Stepwise replacements in a minibinder against a Paenibacillus DinB-like protein

The target is a DinB-like domain-containing protein from Paenibacillus.

Target sequence: MVKFQDIIPYMDNVRQQLMNVLDSFGPEEKELREKPEGWTVTEVVEHISKLEGMILYQLKNAMLTEFIGPSEPLDEKKTDVMDILKSSGIIGQKIEAPEQARPSGTISYEEAIQKLEDMRAATKAFLPKLTERNTNELLFPHPFGFELNANQWAHFIAIHESTHIRQLQRIREANL

Starting binder sequence: MQTLEEVKESLKREVKKIKKKGPGNEGQFTWVFYFVKYYMVDNGHSEEEVRKFTDFYEKILNQ

Folding the sequences together gives this model.
């Protein structure tokens, strides 16, 4: 079971796995796709940063606008998101994102990596603030109709990134 | 970069799609709202334009 103090180390671990897979693509391979209609390596990276940015923005907005009382001890059962994701059937399914969440297709790989790094730095700077309010009870909805608290959303950032590691592995396999 | 009017039109399309899915998809309204709002902030739209977008979203959500 993931505890809140484990989230940043877990994000770092997933990021290292992501970078290892990305490094398997040479300089000329950043525009490879699994299928003609699929995203390129660069576009997957751009999307990862966009989703992290939206979740962080939502967390910041909720922390500024919602009063939920003073901080409470973190509840380990209310931080790990995996049981909810497994029971929902979302694992392995493609979530349709609005137009603005899709990769633009207009930035270089280097720009996408820079956005990815900048976004993670902003996330790491913010996450400690989640201990300042009762974030066990700060709920907001997932597109599939269930609610997650702020701590579970922070855990979901890393889970979402890990699903795209598998996507990148498929791109590698399709282009051996 | 999309203009305020372009993001409003995009939002109309997304809200219409979600409403056609019927009950149980209310979480998707919040998801779309925050993605478009974040997009506007990330692309340098002013606070006033973001507020206008927010007001617009509330209006079309209730139609």
């Amino acid at each position: 079971m993931v505890k809140f103090q484990d989230i940043i180390p877990y994000m770092d671990n997933v990021r290292q796995q992501l970078m290892n897979v990305l490094d398997s693509f040479g300089p000329e391979e950043k525009e490879l796709r699994e299928k003609p209609e699929g995203w390129t390596v660069t576009e997957v990276v751009e999307h990862i940063s966009k989703l992290e940015g939206m979740i962080l923005y939502q967390l910041k907005n909720a922390m500024l606008t919602e009063f939920i009382g003073p901080s409470e001890p973190l509840d380990e059962k209310k931080t790990d998101v995996m049981d909810i994701l497994k029971s929902s059937g979302i694992i392995g399914q493609k979530i349709e994102a609005p137009e603005q969440a899709r990769p633009s297709g207009t930035i270089s790989y280097e720009e996408a990596i820079q956005k990815l790094e900048d976004m993670r730095a902003a996330t790491k700077a913010f996450l400690p603030k989640l201990t300042e309010r009762n974030t066990n009870e700060l709920l907001f909805p997932h597109p599939f109709g269930f609610e997650l608290n702020a701590n579970q959303w922070a855990h979901f950032i890393a889970i979402h990134e890990s699903t795209h590691i598998r996507q990148l592995q498929r791109i590698r396999e399709a282009n051996l | 970069m999309q203009t305020l009017e372009e993001v409003k039109e995009s939002l109309k399309r997304e809200v219409k799609k979600i409403k056609k899915k019927g009950p149980g998809n209310e979480g998707q309204f919040t998801w779309v709202f925050y993605f478009v709002k974040y997009y506007m902030v990330d692309n340098g739209h002013s606070e006033e334009e973001v507020r206008k977008f927010t007001d617009f979203y509330e209006k079309i959500l209730n139609q």

All structures and effects on binding are computed, not measured, and reflect how a structure prediction model judges the interface.

Step 1. Changing binder lysine 37 to phenylalanine and tyrosine 39 to phenylalanine is predicted to weaken binding. In the starting design, these helix 2 residues rest against target Tyr57 and Gln100, respectively. The variant cannot be placed reliably on the target, so the cost of losing a charge cannot be separated from that of losing a hydroxyl. The starting design remains the baseline.

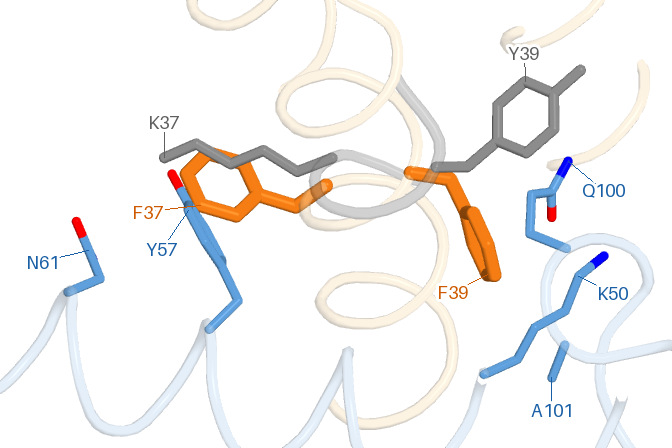
Binder lysine 37 and tyrosine 39 to phenylalanine near target Tyr57 and Gln100, with old side chains gray, new ones orange and target residues blue. Throughout, dashed lines are the polar contacts of just the one model drawn; the text counts only contacts that most of the models share.

Step 2. With binder tyrosine 34 changed to methionine and valine 41 to asparagine, the modelled interaction gets stronger. Tyr34 lies against target Met54, Tyr57 and Gln58 and hydrogen-bonds to Asn61, whereas Met34 retains only Gln58. Asn41, like the valine, meets target Tyr57. A flexible methionine or a polar asparagine may suit this site better, but the contacts alone do not explain the gain. Both replacements enter the baseline.

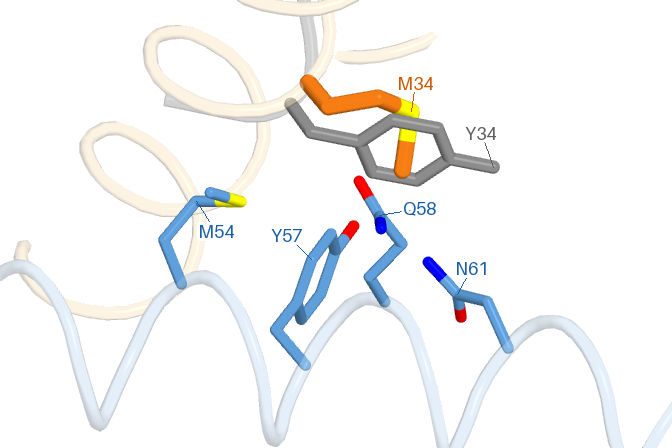
Binder tyrosine 34 to methionine, with target Met54, Tyr57, Gln58 and Asn61.

Step 3. Replacing binder glutamate 14 with glutamine, valine 32 with tyrosine and tyrosine 38 with glutamate gives a large predicted loss. In the baseline, Glu14 and Val32 contact the target loop at Pro98, while Tyr38 covers Gly53, Met54 and Tyr57 on a target helix. No dependable arrangement emerges for the variant. A carboxylate would plausibly suit that largely nonpolar patch poorly, although any of the replacements could contribute. None is kept.

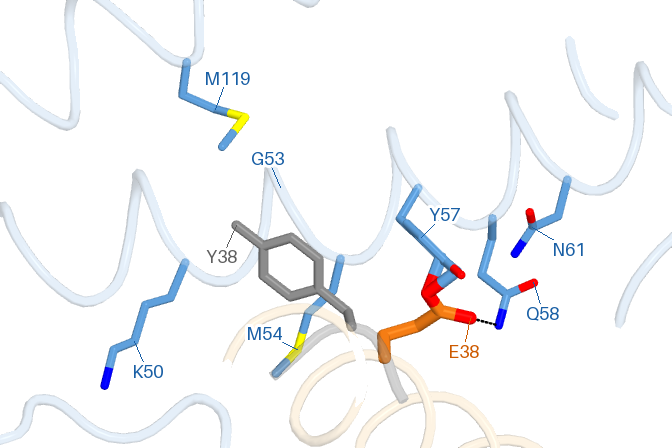
Binder tyrosine 38 to glutamate, with target Gly53, Met54 and Tyr57.

Step 4. The variant taking binder threonine 30 to tyrosine and valine 50 to isoleucine is expected to be a stronger binder. Tyr30 preserves the threonine's contact with target Pro141 and adds a hydrogen bond to target Gln58, suggesting that a long ring with a polar tip can bridge the two. Ile50, in helix 3, grazes target Tyr57, where valine makes no lasting contact. Binder Trp31 also gains a hydrogen bond to the backbone of target Pro141. The pair is carried forward.

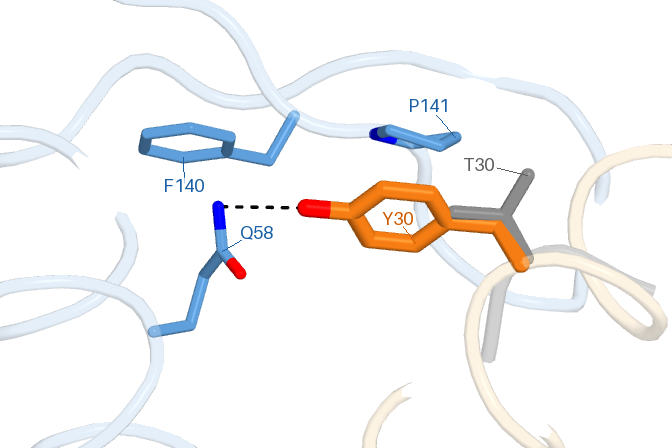
Binder threonine 30 to tyrosine, with target Gln58, Phe140 and Pro141.

Step 5. For binder leucine 11 to tyrosine and glutamate 14 to asparagine, both in helix 1, the predicted effect is negative. Tyr11 loses the leucine's marginal contact with target Gln100. Asn14 still meets target Pro98 but gives up the glutamate's packing and backbone hydrogen bond with target Glu99. The longer side chain's reach may matter more than relief from a nearby like charge. The baseline stands.

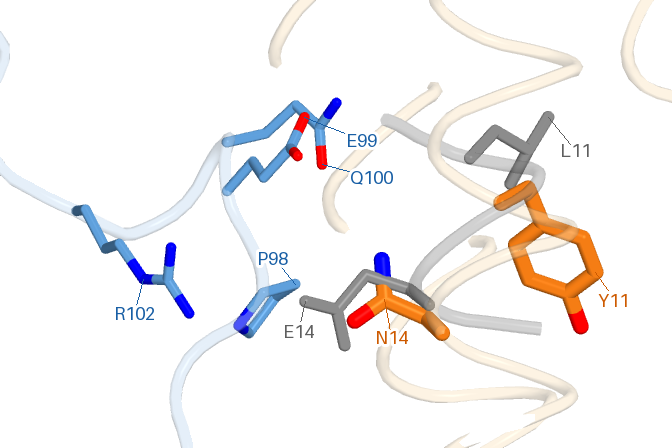
Binder glutamate 14 to asparagine and leucine 11 to tyrosine, with target Pro98, Glu99 and Gln100.

Step 6. Changing binder tyrosine 30 to asparagine and tryptophan 31 to glutamine is predicted to weaken binding greatly. Asn30 only brushes target Pro141 and loses the hydrogen bond to Gln58. Trp31 nestles among target Met54, Ile55, His142, Pro143 and Trp153, of which Gln31 retains only Pro143. Small amides probably cannot replace the broad surfaces of these rings, and both are discarded.

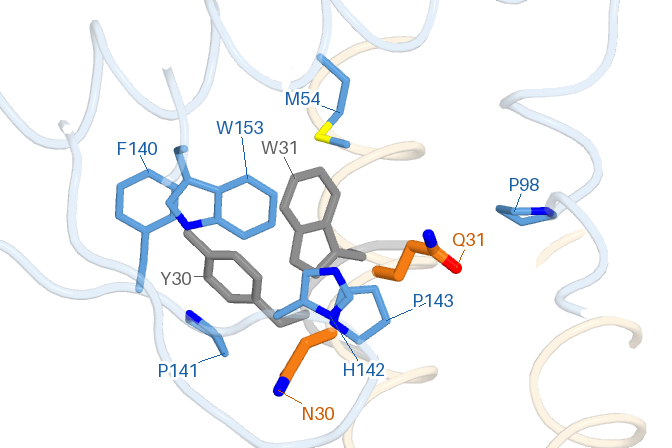
Binder tryptophan 31 to glutamine and tyrosine 30 to asparagine, with target Met54, Pro141, His142, Pro143 and Trp153.

Step 7. A predicted loss follows from binder tyrosine 30 to alanine together with lysine 52 to glutamate. Ala30 still touches target Pro141 but cannot hydrogen-bond to target Gln58, and neighbouring Trp31 loses its bond to the target backbone. Binder position 52 has no lasting target contact in either form, making the missing tyrosine the likelier cause, though the charge reversal could act indirectly. Neither is retained.

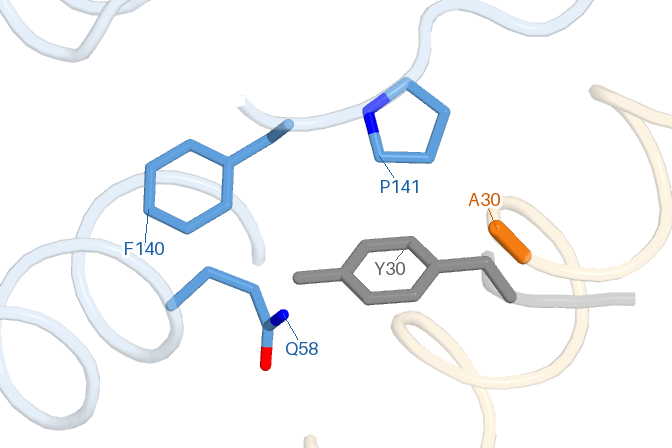
Binder tyrosine 30 to alanine, with target Gln58, Phe140 and Pro141.

Step 8. When binder tryptophan 31 becomes tyrosine and tyrosine 38 becomes phenylalanine, the modelled interaction gets weaker. Tyr31 keeps target Met54 and Pro143 and meets Pro98, but loses Ile55, His142, Trp153 and the backbone hydrogen bond to Pro141. Phe38 preserves the tyrosine's contacts and adds target Met119. The smaller ring at 31 may fill its site less well, but the missing hydroxyl at 38 could also count. The baseline is unchanged.

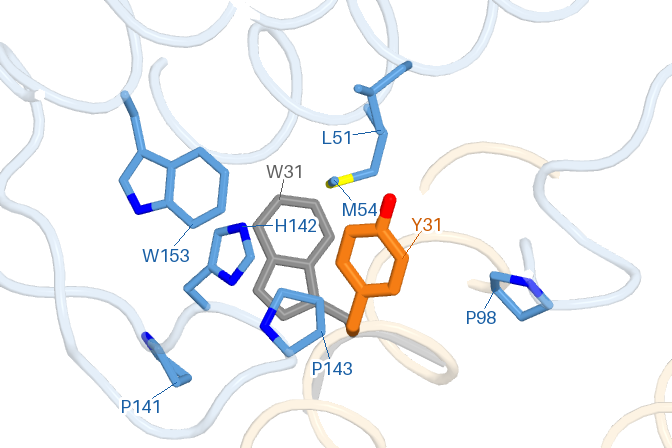
Binder tryptophan 31 to tyrosine, with target Met54, Pro98, His142, Pro143 and Trp153.

Step 9. With binder tyrosine 30 changed to methionine and valine 32 to tryptophan, the design is expected to be a much weaker binder. Met30 retains target Pro141 without the hydrogen bond to Gln58. Trp32 presses against target Pro98, which valine only skims. The binder shifts, and its Glu14 loses contact with Pro98 and the Glu99 backbone, so the bulky indole may be displacing it from this target loop. The variant is set aside.

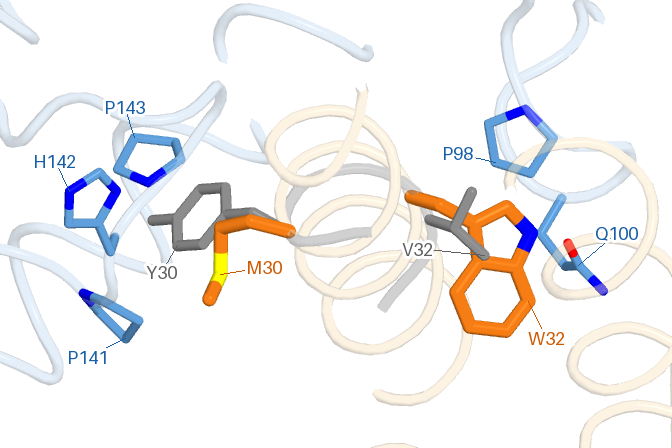
Binder tyrosine 30 to methionine and valine 32 to tryptophan, with the old binder overlaid on the new pose and target Pro98, Gln100 and Pro141 drawn.

Step 10. Changing binder valine 36 to alanine, phenylalanine 53 to leucine and glutamate 58 to glutamine is predicted to strengthen binding. Position 36 only grazes target Gln100 before and after, and the two helix 3 positions make no persistent target contact. Elsewhere, binder Gln2 regains a hydrogen bond to target Gln100, and Trp31 trades target Ile55 for Leu51. The benefit may be indirect, through packing within the binder, and cannot be assigned to one replacement. All three join the baseline.

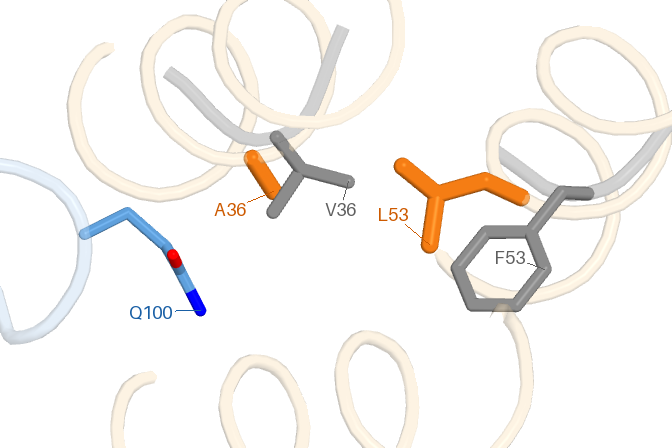
Binder valine 36 to alanine and phenylalanine 53 to leucine, with target Gln100.

Step 11. The predicted effect of binder methionine 34 to histidine and asparagine 41 to leucine is strongly negative. Met34 by now lies against target Met54, Tyr57 and Gln58; histidine loses Tyr57 but hydrogen-bonds to Gln58. Leu41 meets target Tyr57 as asparagine does. As in step 2, a ring at 34 paired with a nonpolar residue at 41 is disfavored, and the added hydrogen bond apparently does not compensate. Met34 and Asn41 stay.

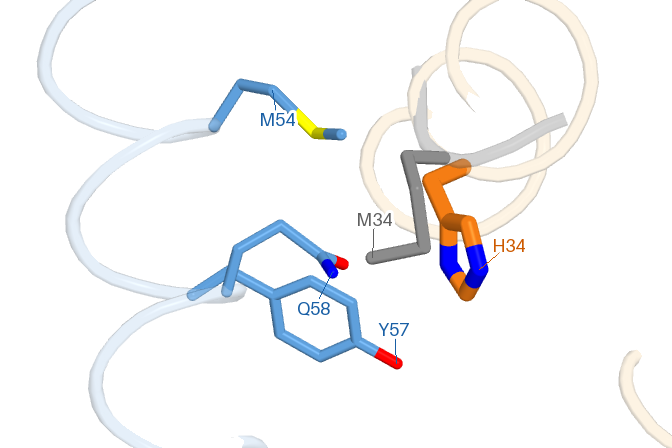
Binder methionine 34 to histidine, with target Met54, Tyr57 and Gln58.

Step 12. Binder glutamine 2 to glutamate, combined with tyrosine 38 to isoleucine, produces a large predicted loss. Baseline Gln2 hydrogen-bonds to target Gln100, and Tyr38 spans target Lys50, Gly53, Met54 and Tyr57. The variant's placement is too uncertain to interpret. A branched side chain may cover the surface over Gly53 less well than a flat ring, and a new negative charge near target Glu99 could also interfere. Neither is adopted.

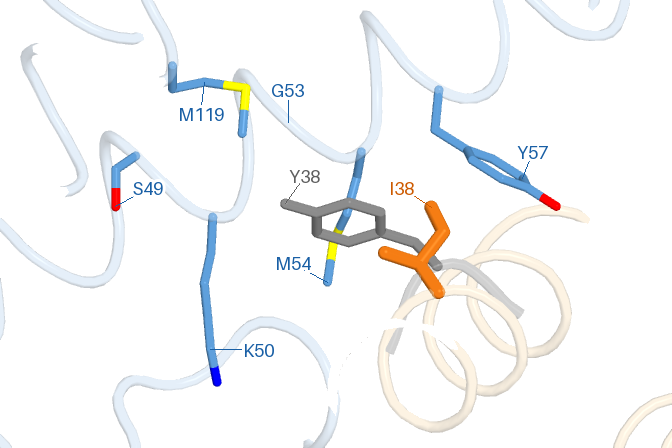
Binder tyrosine 38 to isoleucine, with target Lys50, Gly53, Met54 and Tyr57.

Step 13. Replacing binder lysine 37 with glutamine and tyrosine 38 with phenylalanine is predicted to weaken binding. Gln37 keeps target Tyr57 and gains a hydrogen bond to target Gln58, while binder Tyr30 loses its own bond to that residue, perhaps through competition. Phe38 again holds the tyrosine's contacts and adds target Met119. Extra contacts at the replaced positions thus need not improve the whole interface. The baseline is retained.

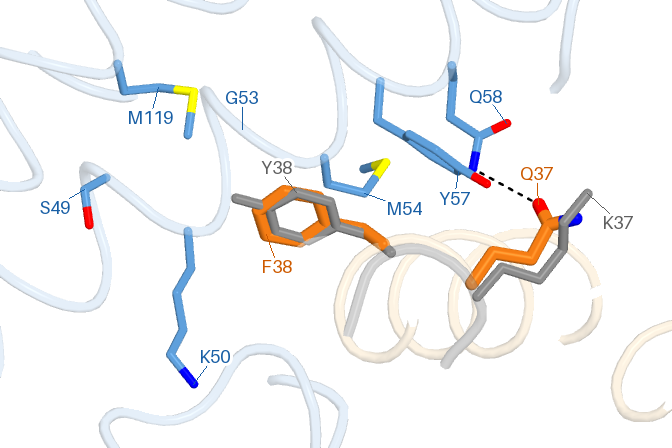
Binder tyrosine 38 to phenylalanine and lysine 37 to glutamine, with target Gly53, Met54, Tyr57, Gln58 and Met119.

Step 14. The modelled interaction gets much weaker with binder tyrosine 30 changed to valine and tyrosine 39 to phenylalanine. Val30 touches target Pro141 but cannot bond to Gln58, a shortcoming shared by the asparagine, alanine and methionine variants. Phe39 stays against target Gln100, so its part is unclear. Binder Met34 and Lys37 also lose contact with target Tyr57. Both tyrosines remain.

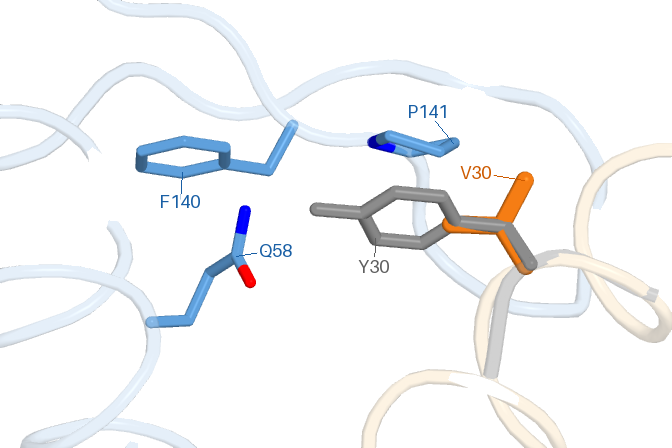
Binder tyrosine 30 to valine, with target Gln58, Phe140 and Pro141.

Step 15. Taking both binder glutamine 2 and lysine 37 to arginine is expected to give a far weaker binder. Arg2 exchanges the hydrogen bond to target Gln100 for glancing contact with Glu99 and Gln100. Arg37 only skims target Tyr57 and Asn61, where lysine sits firmly against Tyr57. Neither large charged group seems to find a good partner, and the variant is dropped.

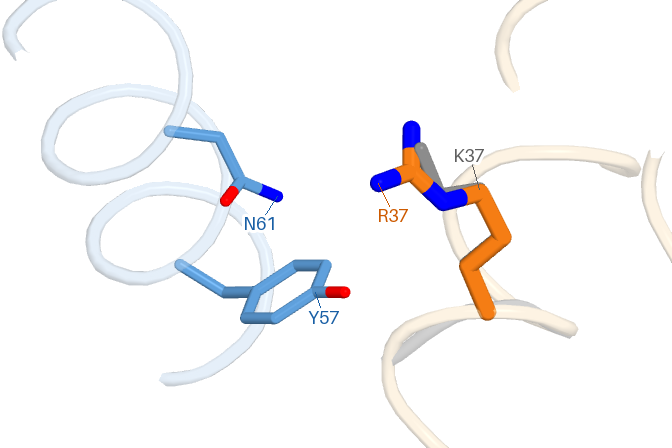
Binder lysine 37 to arginine, with target Tyr57 and Asn61.

Step 16. For binder arginine 13 to lysine and asparagine 41 to tryptophan, the predicted effect is negative. Arg13 forms a salt bridge with target Glu99, whereas Lys13 makes no lasting contact despite its equal charge. Arginine's longer reach and broader charged group probably matter here. Trp41 meets only target Tyr57, gaining no new partner for its bulk. The baseline stays as it is.

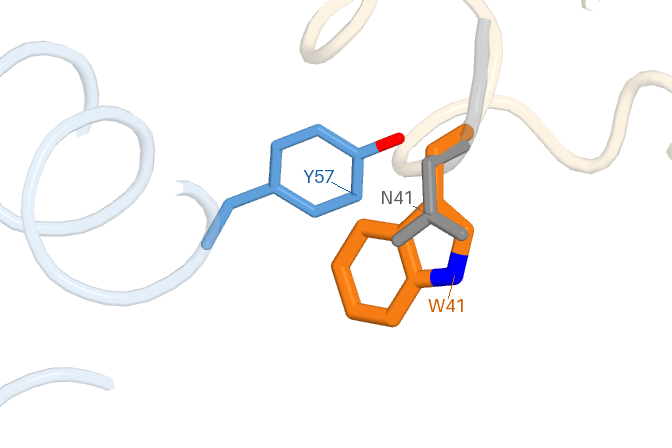
Binder asparagine 41 to tryptophan, with target Tyr57.

Step 17. Changing binder lysine 37 to glutamine and returning asparagine 41 to valine brings a predicted loss. Both positions still contact target Tyr57, but binder Met34 loses that residue and binder Tyr38 loses target Lys50. The result fits a preference for asparagine at 41, although Gln37 also features in the loss at step 13 and could be responsible. Neither is carried forward.

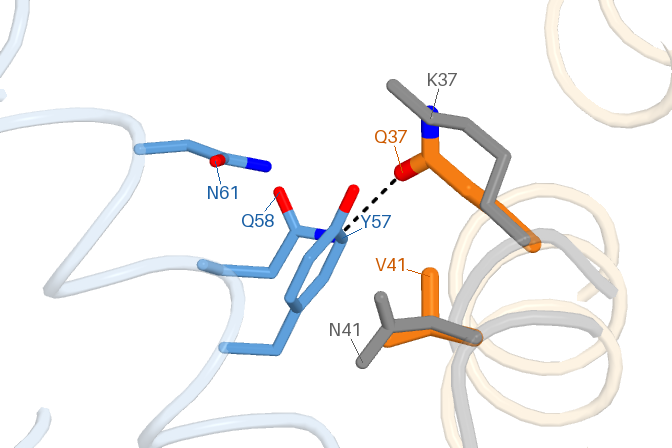
Binder lysine 37 to glutamine and asparagine 41 to valine, with target Tyr57, Gln58 and Asn61.

Step 18. Binder glutamate 14 to alanine, together with lysine 37 to isoleucine, is predicted to weaken binding sharply. Ala14 loses the glutamate's hold on target Pro98 and Glu99, while Ile37 keeps target Tyr57 and adds Asn61. The binder moves, and its Gln2 and Ser10 lose their hydrogen bonds to the target. This suggests that Glu14 helps secure helix 1, though the isoleucine may also drive the shift. The baseline is kept.

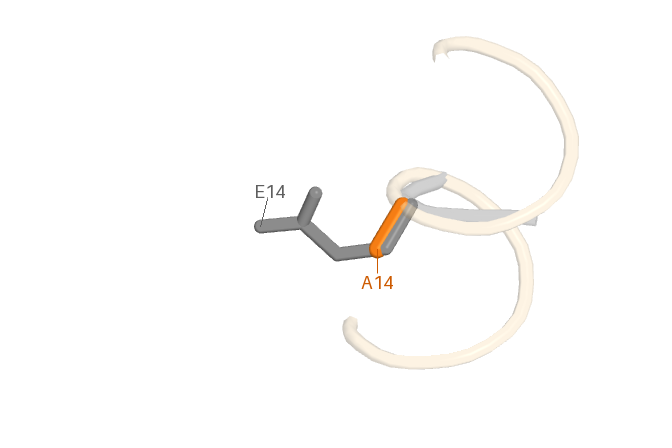
Binder glutamate 14 to alanine, with the old binder overlaid on the new pose and no target residue near enough to draw.

Step 19. With binder phenylalanine 33 changed to tyrosine and lysine 37 to alanine, the modelled interaction gets stronger. Position 33 makes no sustained target contact in either form. Ala37 still meets target Tyr57, and binder Phe35 gains contact with target Pro98. A methyl group may be all that position 37 needs, consistent with the predicted losses in variants bearing phenylalanine, glutamine, arginine or isoleucine there, but an indirect contribution from Tyr33 remains possible. Both replacements are kept.

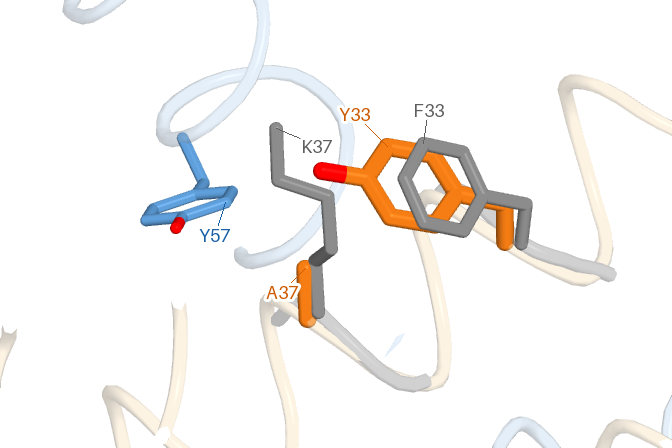
Binder lysine 37 to alanine and phenylalanine 33 to tyrosine, with target Tyr57.

This last baseline is the best design overall, combining the replacements of steps 2, 4, 10 and 19. Its interface is modelled with confidence, and it is expected to be a much stronger binder than the starting design.

Final binder sequence: MQTLEEVKESLKREVKKIKKKGPGNEGQFYWVYMFAAYYMNDNGHSEEEIRKLTDFYQKILNQ

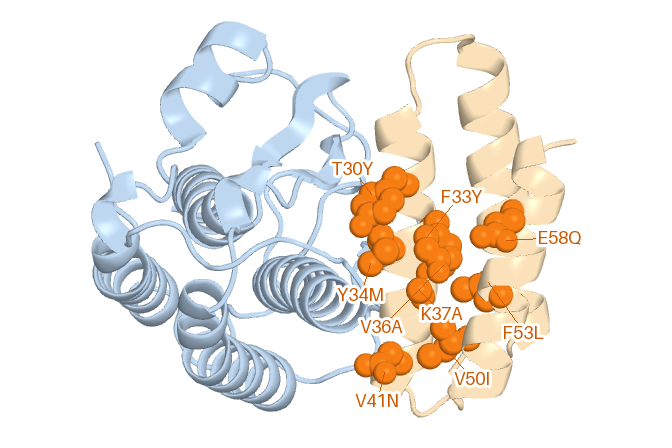
The final complex, with the target pale blue, the binder pale orange and side chains that differ from the start as orange spheres.

For this target, the predictions favor an aromatic face on binder helix 2, with the caveat that no replacement is tested alone. Tyr30 links target Gln58 to Phe140 and Pro141, Trp31 sits against target Leu51, Met54 and Pro143, and Tyr38 covers the target helix from Lys50 to Tyr57. Binder Phe35, never varied, bridges that helix and the target's Pro98 region, and Tyr39 meets target Gln100. Around target Tyr57, the favored binder residues are a flexible methionine at 34, a small alanine at 37 and a polar asparagine at 41. Target Glu99 and Gln100 suit polar partners: binder Gln2, Ser10 and Glu14 for hydrogen bonds, and Arg13 for a salt bridge.

The predictions disfavor variants that give up the tyrosines at binder positions 30, 38 or 39, shrink Trp31, shorten Glu14, swap Arg13 for lysine or put a charge at position 2. They also argue against large rings at 32, a ring at 34, bulky replacements at 37 and nonpolar side chains at 41.